The starting design was a 63-residue minibinder modelled against a relaxase/mobilization nuclease domain-containing protein from uncultured Duncaniella sp. It sat with its fourth strand paired to a target strand and its helix against a target helix. All structures and outcomes here are computed predictions, with no binding measurements behind them.

Target sequence, possibly a single domain: INGKSFGNCVNYVTRRTLEEKLSAEAAQKYKTDERKYEANKGEDILDHLSKDWKLIGMSDDVRVYEGRKAMADDIARPTRTRKPIESPVGHISLDFHPDDAPTMTDERMADIAIEYMKQMGLVNTPFIVVRHYDKAHPHCHLVFSRVNNNGKILSQTTNFKRNERVCKALLIKSLT

Starting binder: MVKRELIEKGKGYELYRETDPDGKVYYAYFIFDEEGRQVGPVVRFISERAARRHLERYLRSFQ

Backbone model:
């Protein structure tokens, strides 16, 4: 997964490949219930019952209830208002110290992640925040458009000194 | 399709509970200028407490 496909990035952070078996079982169940099948068409519907990740924050212009394809399209929307850039997908992993795990609620992590975006100037752009639970340390993924709603190109790390200061203030251990 | 319920209205802001078509609930605050135009990006939070904390931080910046 890299900064060129919103669909691939959204599929990755929402664990599509790790949940293919569950999705196949769900699809089989829905084949015998026409109304449920129509409500959960294909592989684009988010699995609200996933225990490996949770959507903990988003901008109001991303229709998280319409499935992975719709989410990716909504996040990509500003990139279509100007000449394409090489890496339009913003993707940042925020890692927290294991010592913070007992107090790092989904609510607190989302608060920190959204504040991080604000302090780094990653503003006025479609985004989602997805927490993962597959590692010993708390962590989440930010997925956002590097072209914001005003057509401005956002840099993930244009000021290393500023990034280091913000991470220290917010108790963020590392980024990727 | 998103159901929106007003939680609180104050000077230059409104705080809402939003229920998505899939039943998930999120919280958002909206900021309005003196001409009634919505300003700033709108972020949805998973709890009312988180939305209020961000709202308070925003309002404090206008002191």
């Amino acid at each position: 997964i890299n900064g060129k496909s919103f669909g691939n990035c959204v599929n990755y952070v929402t664990r599509r490949t790790l949940e293919e078996k569950l999705s196949a079982e769900a699809a089989q169940k829905y084949k015998t219930d026409e109304r449920k099948y129509e409500a959960n068409k294909g592989e684009d519907i988010l699995d609200h019952l996933s225990k490996d990740w949770k959507l903990i924050g988003m901008s109001d212009d991303v229709r998280v209830y319409e499935g992975r394809k719709a989410m990716a399209d909504d996040i990509a929307r500003p990139t279509r208002t100007r000449k394409p850039i090489e890496s339009p997908v913003g993707h940042i992993s925020l890692d927290f110290h294991p010592d913070d795990a007992p107090t790092m609620t989904d609510e607190r992590m989302a608060d920190i992640a959204i504040e991080y975006m604000k302090q780094m100037g990653l503003v006025n752009t479609p985004f989602i925040v997805v927490r993962h639970y597959d590692k010993a340390h708390p962590h989440c993924h930010l997925v956002f458009s590097r072209v914001n709603n005003n057509g401005k190109i956002l840099s993930q790390t244009t000021n290393f000194k500023r990034n280091e200061r913000v991470c220290k203030a917010l108790l963020i251990k590392s980024l990727t | 399709m998103v159901k929106r319920e007003l939680i609180e209205k104050g000077k230059g802001y409104e705080l809402y509970r939003e229920t998505d078509p899939d039943g998930k609930v999120y919280y958002a605050y909206f900021i309005f200028d003196e001409e009634g135009r919505q300003v700033g990006p709108v972020v949805r939070f998973i709890s009312e407490r988180a939305a209020r904390r961000h709202l308070e931080r925003y309002l404090r910046s206008f002191q």

Binder Val42 and Arg44 made backbone hydrogen bonds with target Asp60 and Met58, respectively. The binder's Val43 and Phe45 covered target Ile114, while its Arg53, His54 and Arg57 faced an acidic stretch containing target Asp111 and Glu115. Elsewhere, binder Val2, Asp20, Pro21 and Asp22 gathered around target Tyr65, and binder Tyr26 rested on target Met58. All mutations below were in the binder.

## Variant 1: positions 45 and 47

Aspartate in place of Phe45, with alanine in place of Ser47, was predicted to be severely damaging relative to the starting design. The binder adopted a different pose: position 45 left target Ile114 for Ile92, and loop position 47 lost target Glu107. A charge facing a hydrophobic patch was a plausible cause, although the mutations were not separated.

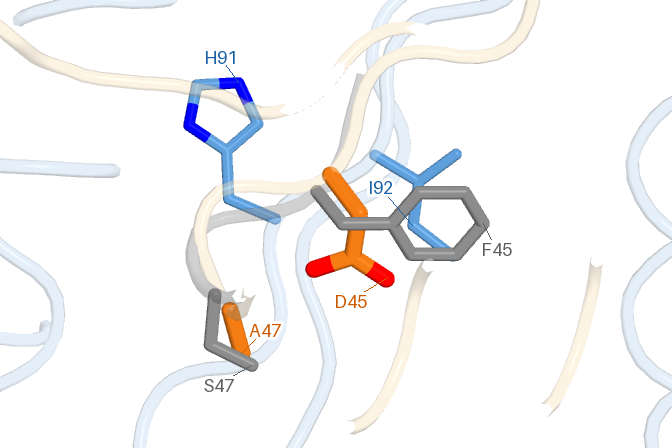
Aspartate in place of Phe45 and alanine in place of Ser47 near target His91 and Ile92, with the old binder superposed on the new pose (old side chains gray, new orange, target blue). Throughout, dashed lines are the polar contacts of just the one model drawn; the text counts only contacts that most of the models share.

## Variant 2: positions 24, 44 and 46

Methionine in place of Lys24, glutamine in place of Arg44 and valine in place of Ile46 were together predicted to be strongly damaging. Originally, Lys24 touched target His48, Arg44 lay over target Met58 and Asp60, and Ile46 met target Ile56, Asp106 and Glu107. The variant could not be placed reliably, so no particular contact could be blamed.

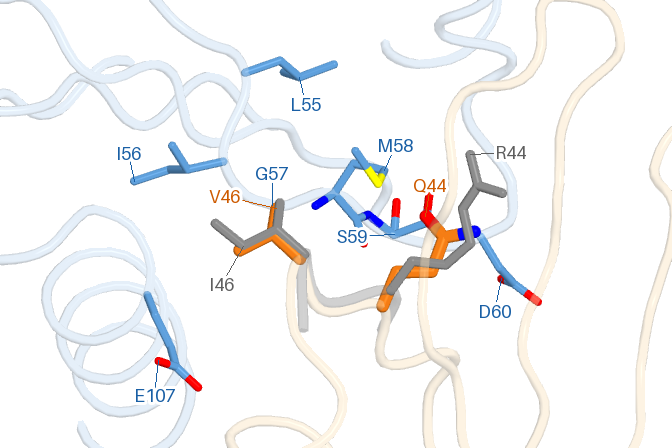
Glutamine in place of Arg44 and valine in place of Ile46, overlaid on the earlier pose beside target Leu55 to Asp60 and Glu107.

## Variant 3: positions 2, 22 and 47

This variant combined methionine in place of Val2, glutamate in place of Asp22 and threonine in place of Ser47, and was predicted to be highly damaging. The first two loop residues had flanked target Tyr65, and the third had touched target Glu107. Longer side chains may have crowded the tyrosine, but there was no dependable pose in which to check this.

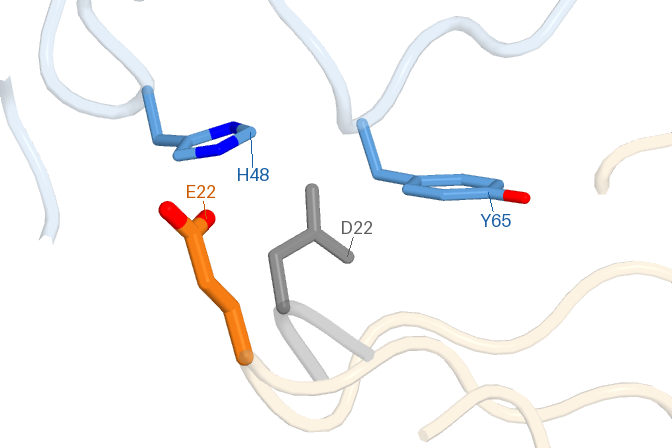
Glutamate in place of Asp22, superposed on the earlier pose with target His48 and Tyr65.

## Variant 4: positions 21, 46 and 57

With alanine in place of Pro21, glutamate in place of Ile46 and asparagine in place of Arg57, the predicted effect was severely damaging. No convincing complex emerged. Glu46 might have been repelled by target Asp106 and Glu107, and neutral Asn57 could not reproduce the salt bridges to target Asp111 and Glu115. Ala21 also offered target Tyr65 less surface.

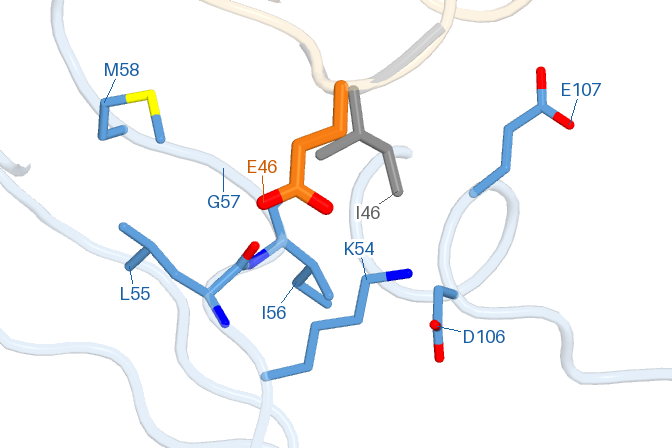
Glutamate in place of Ile46, overlaid on the earlier pose near target Lys54 to Met58, Asp106 and Glu107.

## Variant 5: position 43

Isoleucine in place of Val43 was predicted to be advantageous over the starting design. Both side chains reached from the fourth strand to target Ile114 and Phe127. Isoleucine retains the branching that suits a strand, and its extra carbon probably filled this hydrophobic site more completely. The variant became the best design so far.

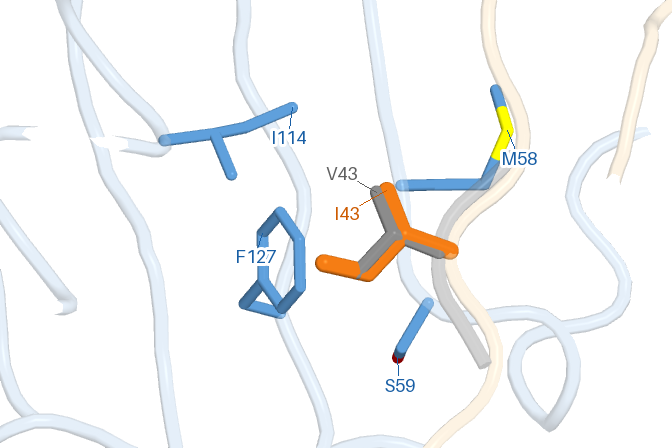
Isoleucine in place of Val43, with target Met58, Ser59, Ile114 and Phe127.

## Variant 6: positions 18 and 47

Adding leucine in place of Glu18 and threonine in place of Ser47 was predicted to be advantageous. Thr47 kept the contact with target Glu107 and gained a hydrogen bond to it. On the second strand, Leu18 only grazed target Asp60, whereas Glu18 had had no stable partner. Either the hydrogen bond or the removal of negative charge near an acidic surface could have helped. Both mutations were carried forward.

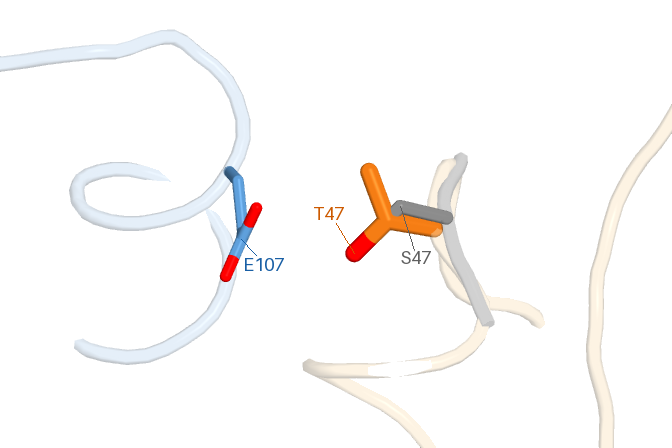
Threonine in place of Ser47, beside target Glu107.

## Variant 7: position 53

Tyrosine in place of Arg53 was predicted to be strongly damaging. In the best design so far, this helix arginine formed salt bridges with target Glu107 and Asp111; with tyrosine, the binder had no reliable placement. An uncharged ring was presumably a poor substitute for a positive charge between carboxylates.

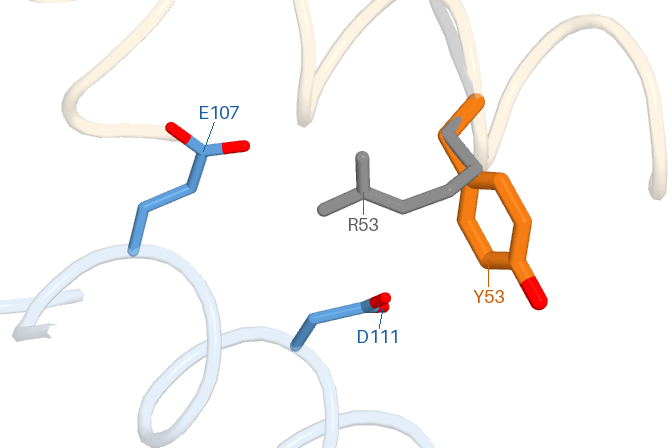
Tyrosine in place of Arg53, superposed on the earlier pose with target Glu107 and Asp111.

## Variant 8: positions 22 and 45

The pairing of methionine in place of Asp22 with valine in place of Phe45 was predicted to be very damaging. Asp22 had rested against target Tyr65 and Phe45 against target Ile114, but the new arrangement was uncertain. Valine may have been too small to cover the hydrophobic patch, though the loop mutation could also have contributed.

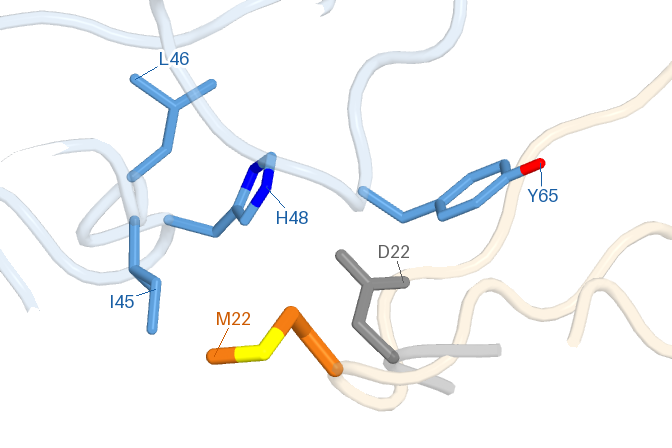
Methionine in place of Asp22, with the target's Ile45, Leu46, His48 and Tyr65.

## Variant 9: positions 41 and 49

Serine in place of Pro41 and glutamate in place of Arg49 were predicted to be tolerated, with little net change. Ser41 preserved the loop's contact with target Asn124, while the charge reversal in the helix removed a salt bridge to target Glu107. That bridge therefore appeared dispensable here. Neither mutation was kept.

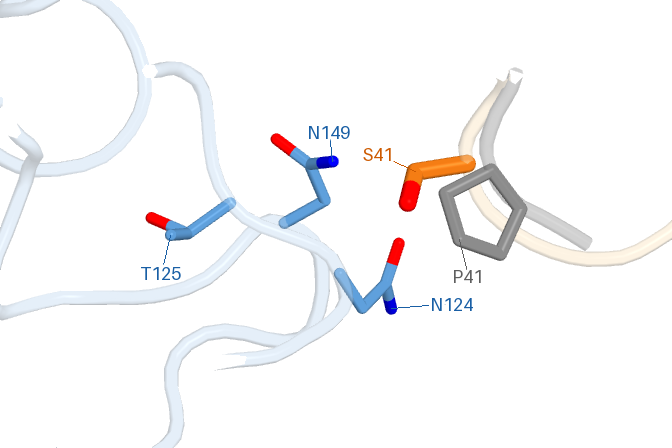
Serine in place of Pro41, near target Asn124, Thr125 and Asn149.

## Variant 10: positions 41, 45 and 50

Together, glutamine in place of Pro41, tyrosine in place of Phe45 and glycine in place of Ala50 were predicted to be advantageous. Gln41 retained target Asn124, reached target Ser59 and hydrogen-bonded to the backbone of target Thr125. Tyr45 stayed on target Ile114, while Gly50 in the helix gave up most of alanine's contact with target Glu107.

Elsewhere, target His48 gained a hydrogen bond with binder Asp22 and a contact with binder Lys24, and binder Arg49 settled against target Glu107. The reach of the glutamine amide was a plausible source of the benefit, but its contribution was not isolated. All three mutations entered the best design so far.

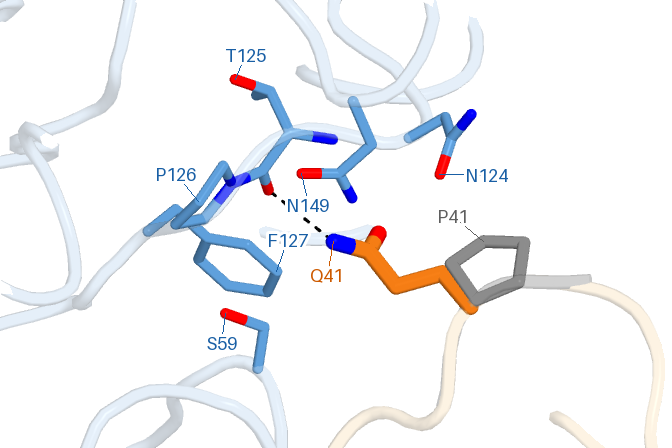
Glutamine in place of Pro41, among target Ser59, Asn124 to Phe127 and Asn149.

## Variant 11: positions 44 and 50

Valine in place of Arg44, alongside histidine in place of Gly50, was predicted to be severely damaging. The complex was poorly defined. In the best design so far, Arg44 made a salt bridge to target Asp60, which valine could not supply. Histidine also introduced bulk where glycine had only brushed target Glu107, so either mutation might have contributed.

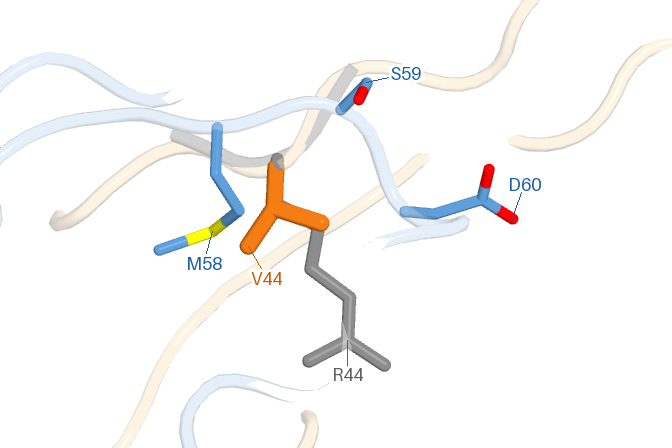
Valine in place of Arg44, with target Met58, Ser59 and Asp60.

## Variant 12: position 26

On its own, valine in place of Tyr26 was predicted to be highly damaging. The tyrosine had extended from the third strand to target Met58 and Val64, whereas valine made no lasting contact. Binder Val2 also lost target Tyr65, and binder Asp22 and Lys24 lost target His48. The large ring thus seemed to hold this whole side of the interface in position.

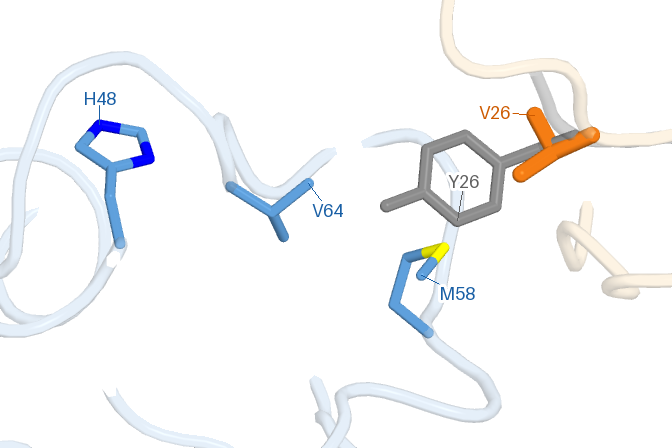
Valine in place of Tyr26, with target His48, Met58 and Val64.

## Variant 13: positions 47 and 50

Serine in place of Thr47, with valine in place of Gly50, was predicted to be tolerated and roughly neutral. Ser47 lost the hydrogen bond to target Glu107, while Val50 lay against that residue and target Asp111. Binder Gln41 and Tyr45 gained hydrogen bonds to the target's Asn124 backbone and Lys118, respectively, but binder Arg53 lost its bridge to target Glu107. Gains and losses apparently balanced, and the variant was not adopted.

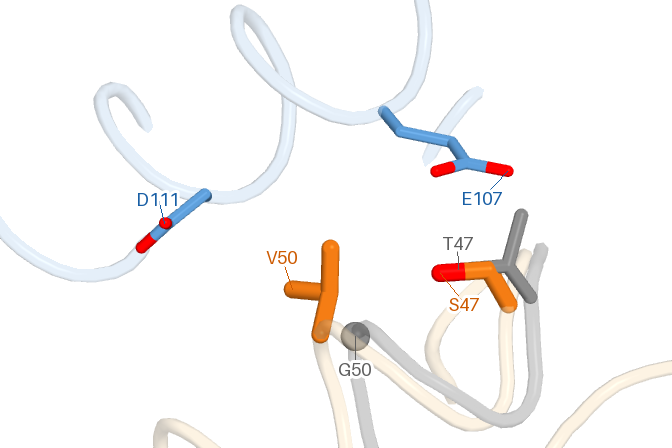
Serine in place of Thr47 and valine in place of Gly50, beside target Glu107 and Asp111.

## Variant 14: position 45

Tryptophan in place of Tyr45 was predicted to be tolerated, without clear gain or loss. The larger ring still covered target Ile114, although binder His54 no longer touched that residue. The site seemed to accept different aromatic rings without rewarding extra size. Tyrosine was retained.

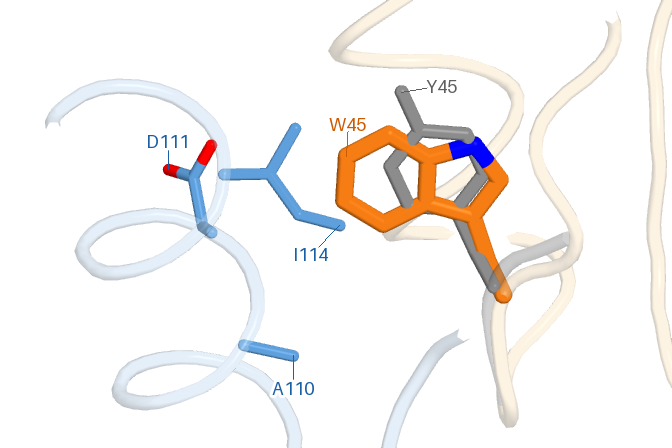
Tryptophan in place of Tyr45, near target Ala110, Asp111 and Ile114.

## Variant 15: positions 41 and 44

For asparagine in place of Gln41 plus methionine in place of Arg44, the predicted effect was strongly damaging. No trustworthy pose was obtained. The shorter amide may have failed to reach the backbone of target Thr125, and methionine lacked the charge to pair with target Asp60. This variant alone could not distinguish the two effects.

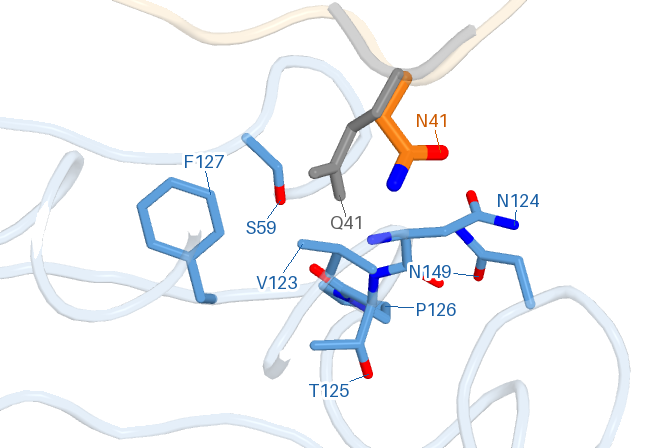
Asparagine in place of Gln41, overlaid on the earlier pose with target Ser59, Val123 to Phe127 and Asn149.

## Variant 16: position 29

Phenylalanine in place of Tyr29 was predicted to be tolerated, leaving the design about level. Neither side chain at this third-strand position made persistent contact with the target. Binder Asp22 and Lys24 lost their contacts with target His48, suggesting that these mattered little. The mutation was not carried forward.

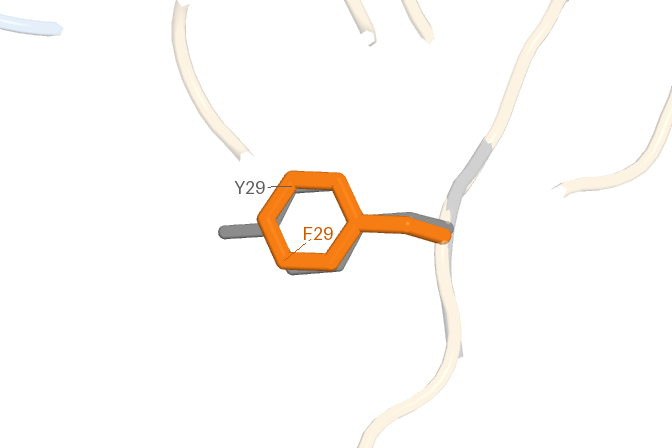
Phenylalanine in place of Tyr29, with no target residue near enough to be drawn.

## Variant 17: position 44

Methionine in place of Arg44, as a single mutation, was predicted to be severely damaging. Met44 kept the backbone hydrogen bond with target Met58 and still lay against target Met58 and Asp60, but the salt bridge to the latter disappeared. Binder Asp22 also lost its hydrogen bond to target His48, and binder Tyr26 lost target Val64. This pointed to a need for arginine's charge, consistent with every variant that had replaced it.

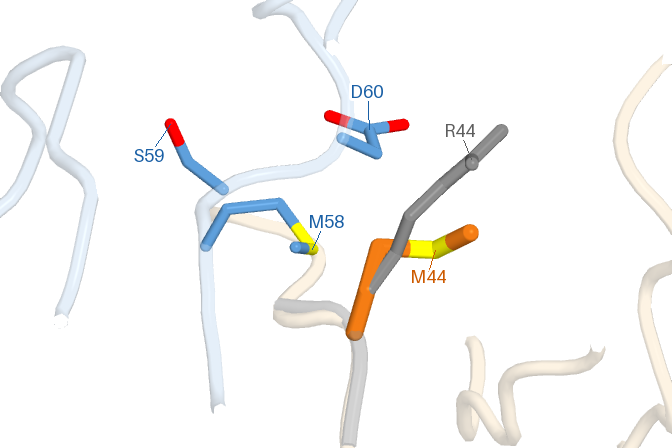
Methionine in place of Arg44, beside target Met58, Ser59 and Asp60.

## Variant 18: positions 44, 46 and 49

The combination of glutamine in place of Arg44, lysine in place of Ile46 and lysine in place of Arg49 was predicted to be very damaging. The original residues had engaged target Met58 and Asp60, Ile56 and Asp106, and Glu107, respectively; the variant's placement was unresolved. Loss of the charge at position 44 may have been sufficient, leaving the effects of the lysines unknown.

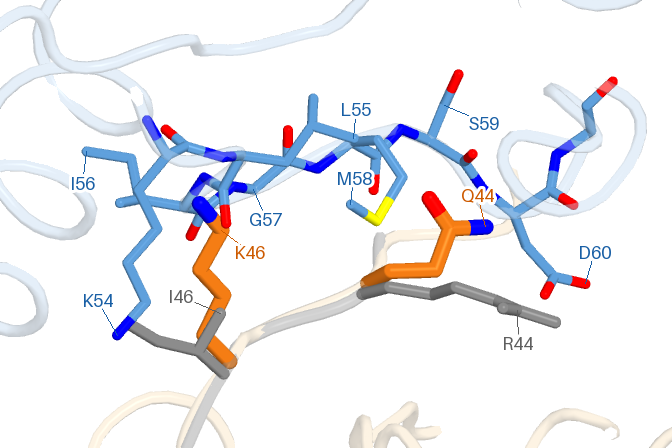
Glutamine in place of Arg44 and lysine in place of Ile46, superposed on the earlier pose along target Lys54 to Asp61.

## The resulting design

Variant 10 was the best design overall and was predicted to be far better than the start. It carried Leu18, Gln41, Ile43, Tyr45, Thr47 and Gly50.

Final binder: MVKRELIEKGKGYELYRLTDPDGKVYYAYFIFDEEGRQVGQVIRYITERGARRHLERYLRSFQ

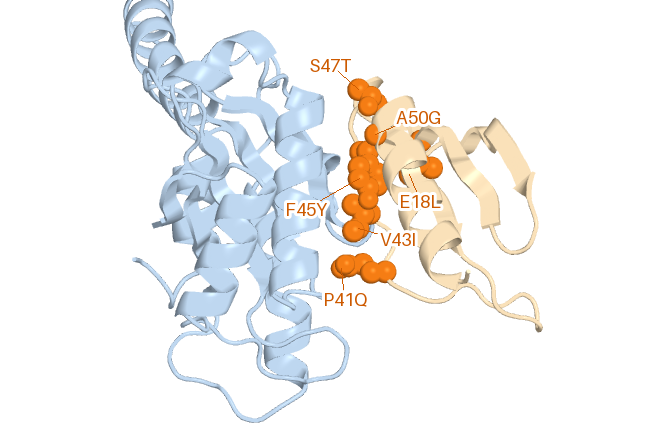
The whole final complex, with the target pale blue, the binder pale orange and side chains that differ from the start as orange spheres.

The predictions favored a binder that paired its backbone at positions 42 and 44 with target Asp60 and Met58 and covered the neighboring hydrophobic surface. This called for isoleucine at binder position 43 against target Ile114 and Phe127, an aromatic ring at 45 against target Ile114, and tyrosine at 26 across target Met58 and Val64. They also favored arginine at binder positions 44 and 53, facing target Asp60 and target Glu107 and Asp111, respectively.

Support for binder Gln41 and Thr47 as hydrogen-bonding residues, and for keeping binder Ile46, Arg57 and the loops around target Tyr65, came only from combined mutations. Binder positions 29 and 49 appeared more permissive, and position 50 accommodated glycine, alanine or valine. The predictions argued most directly against removing the charge at binder position 44 or 53 or shrinking the side chain at 26, and more tentatively against a small or acidic residue at 45.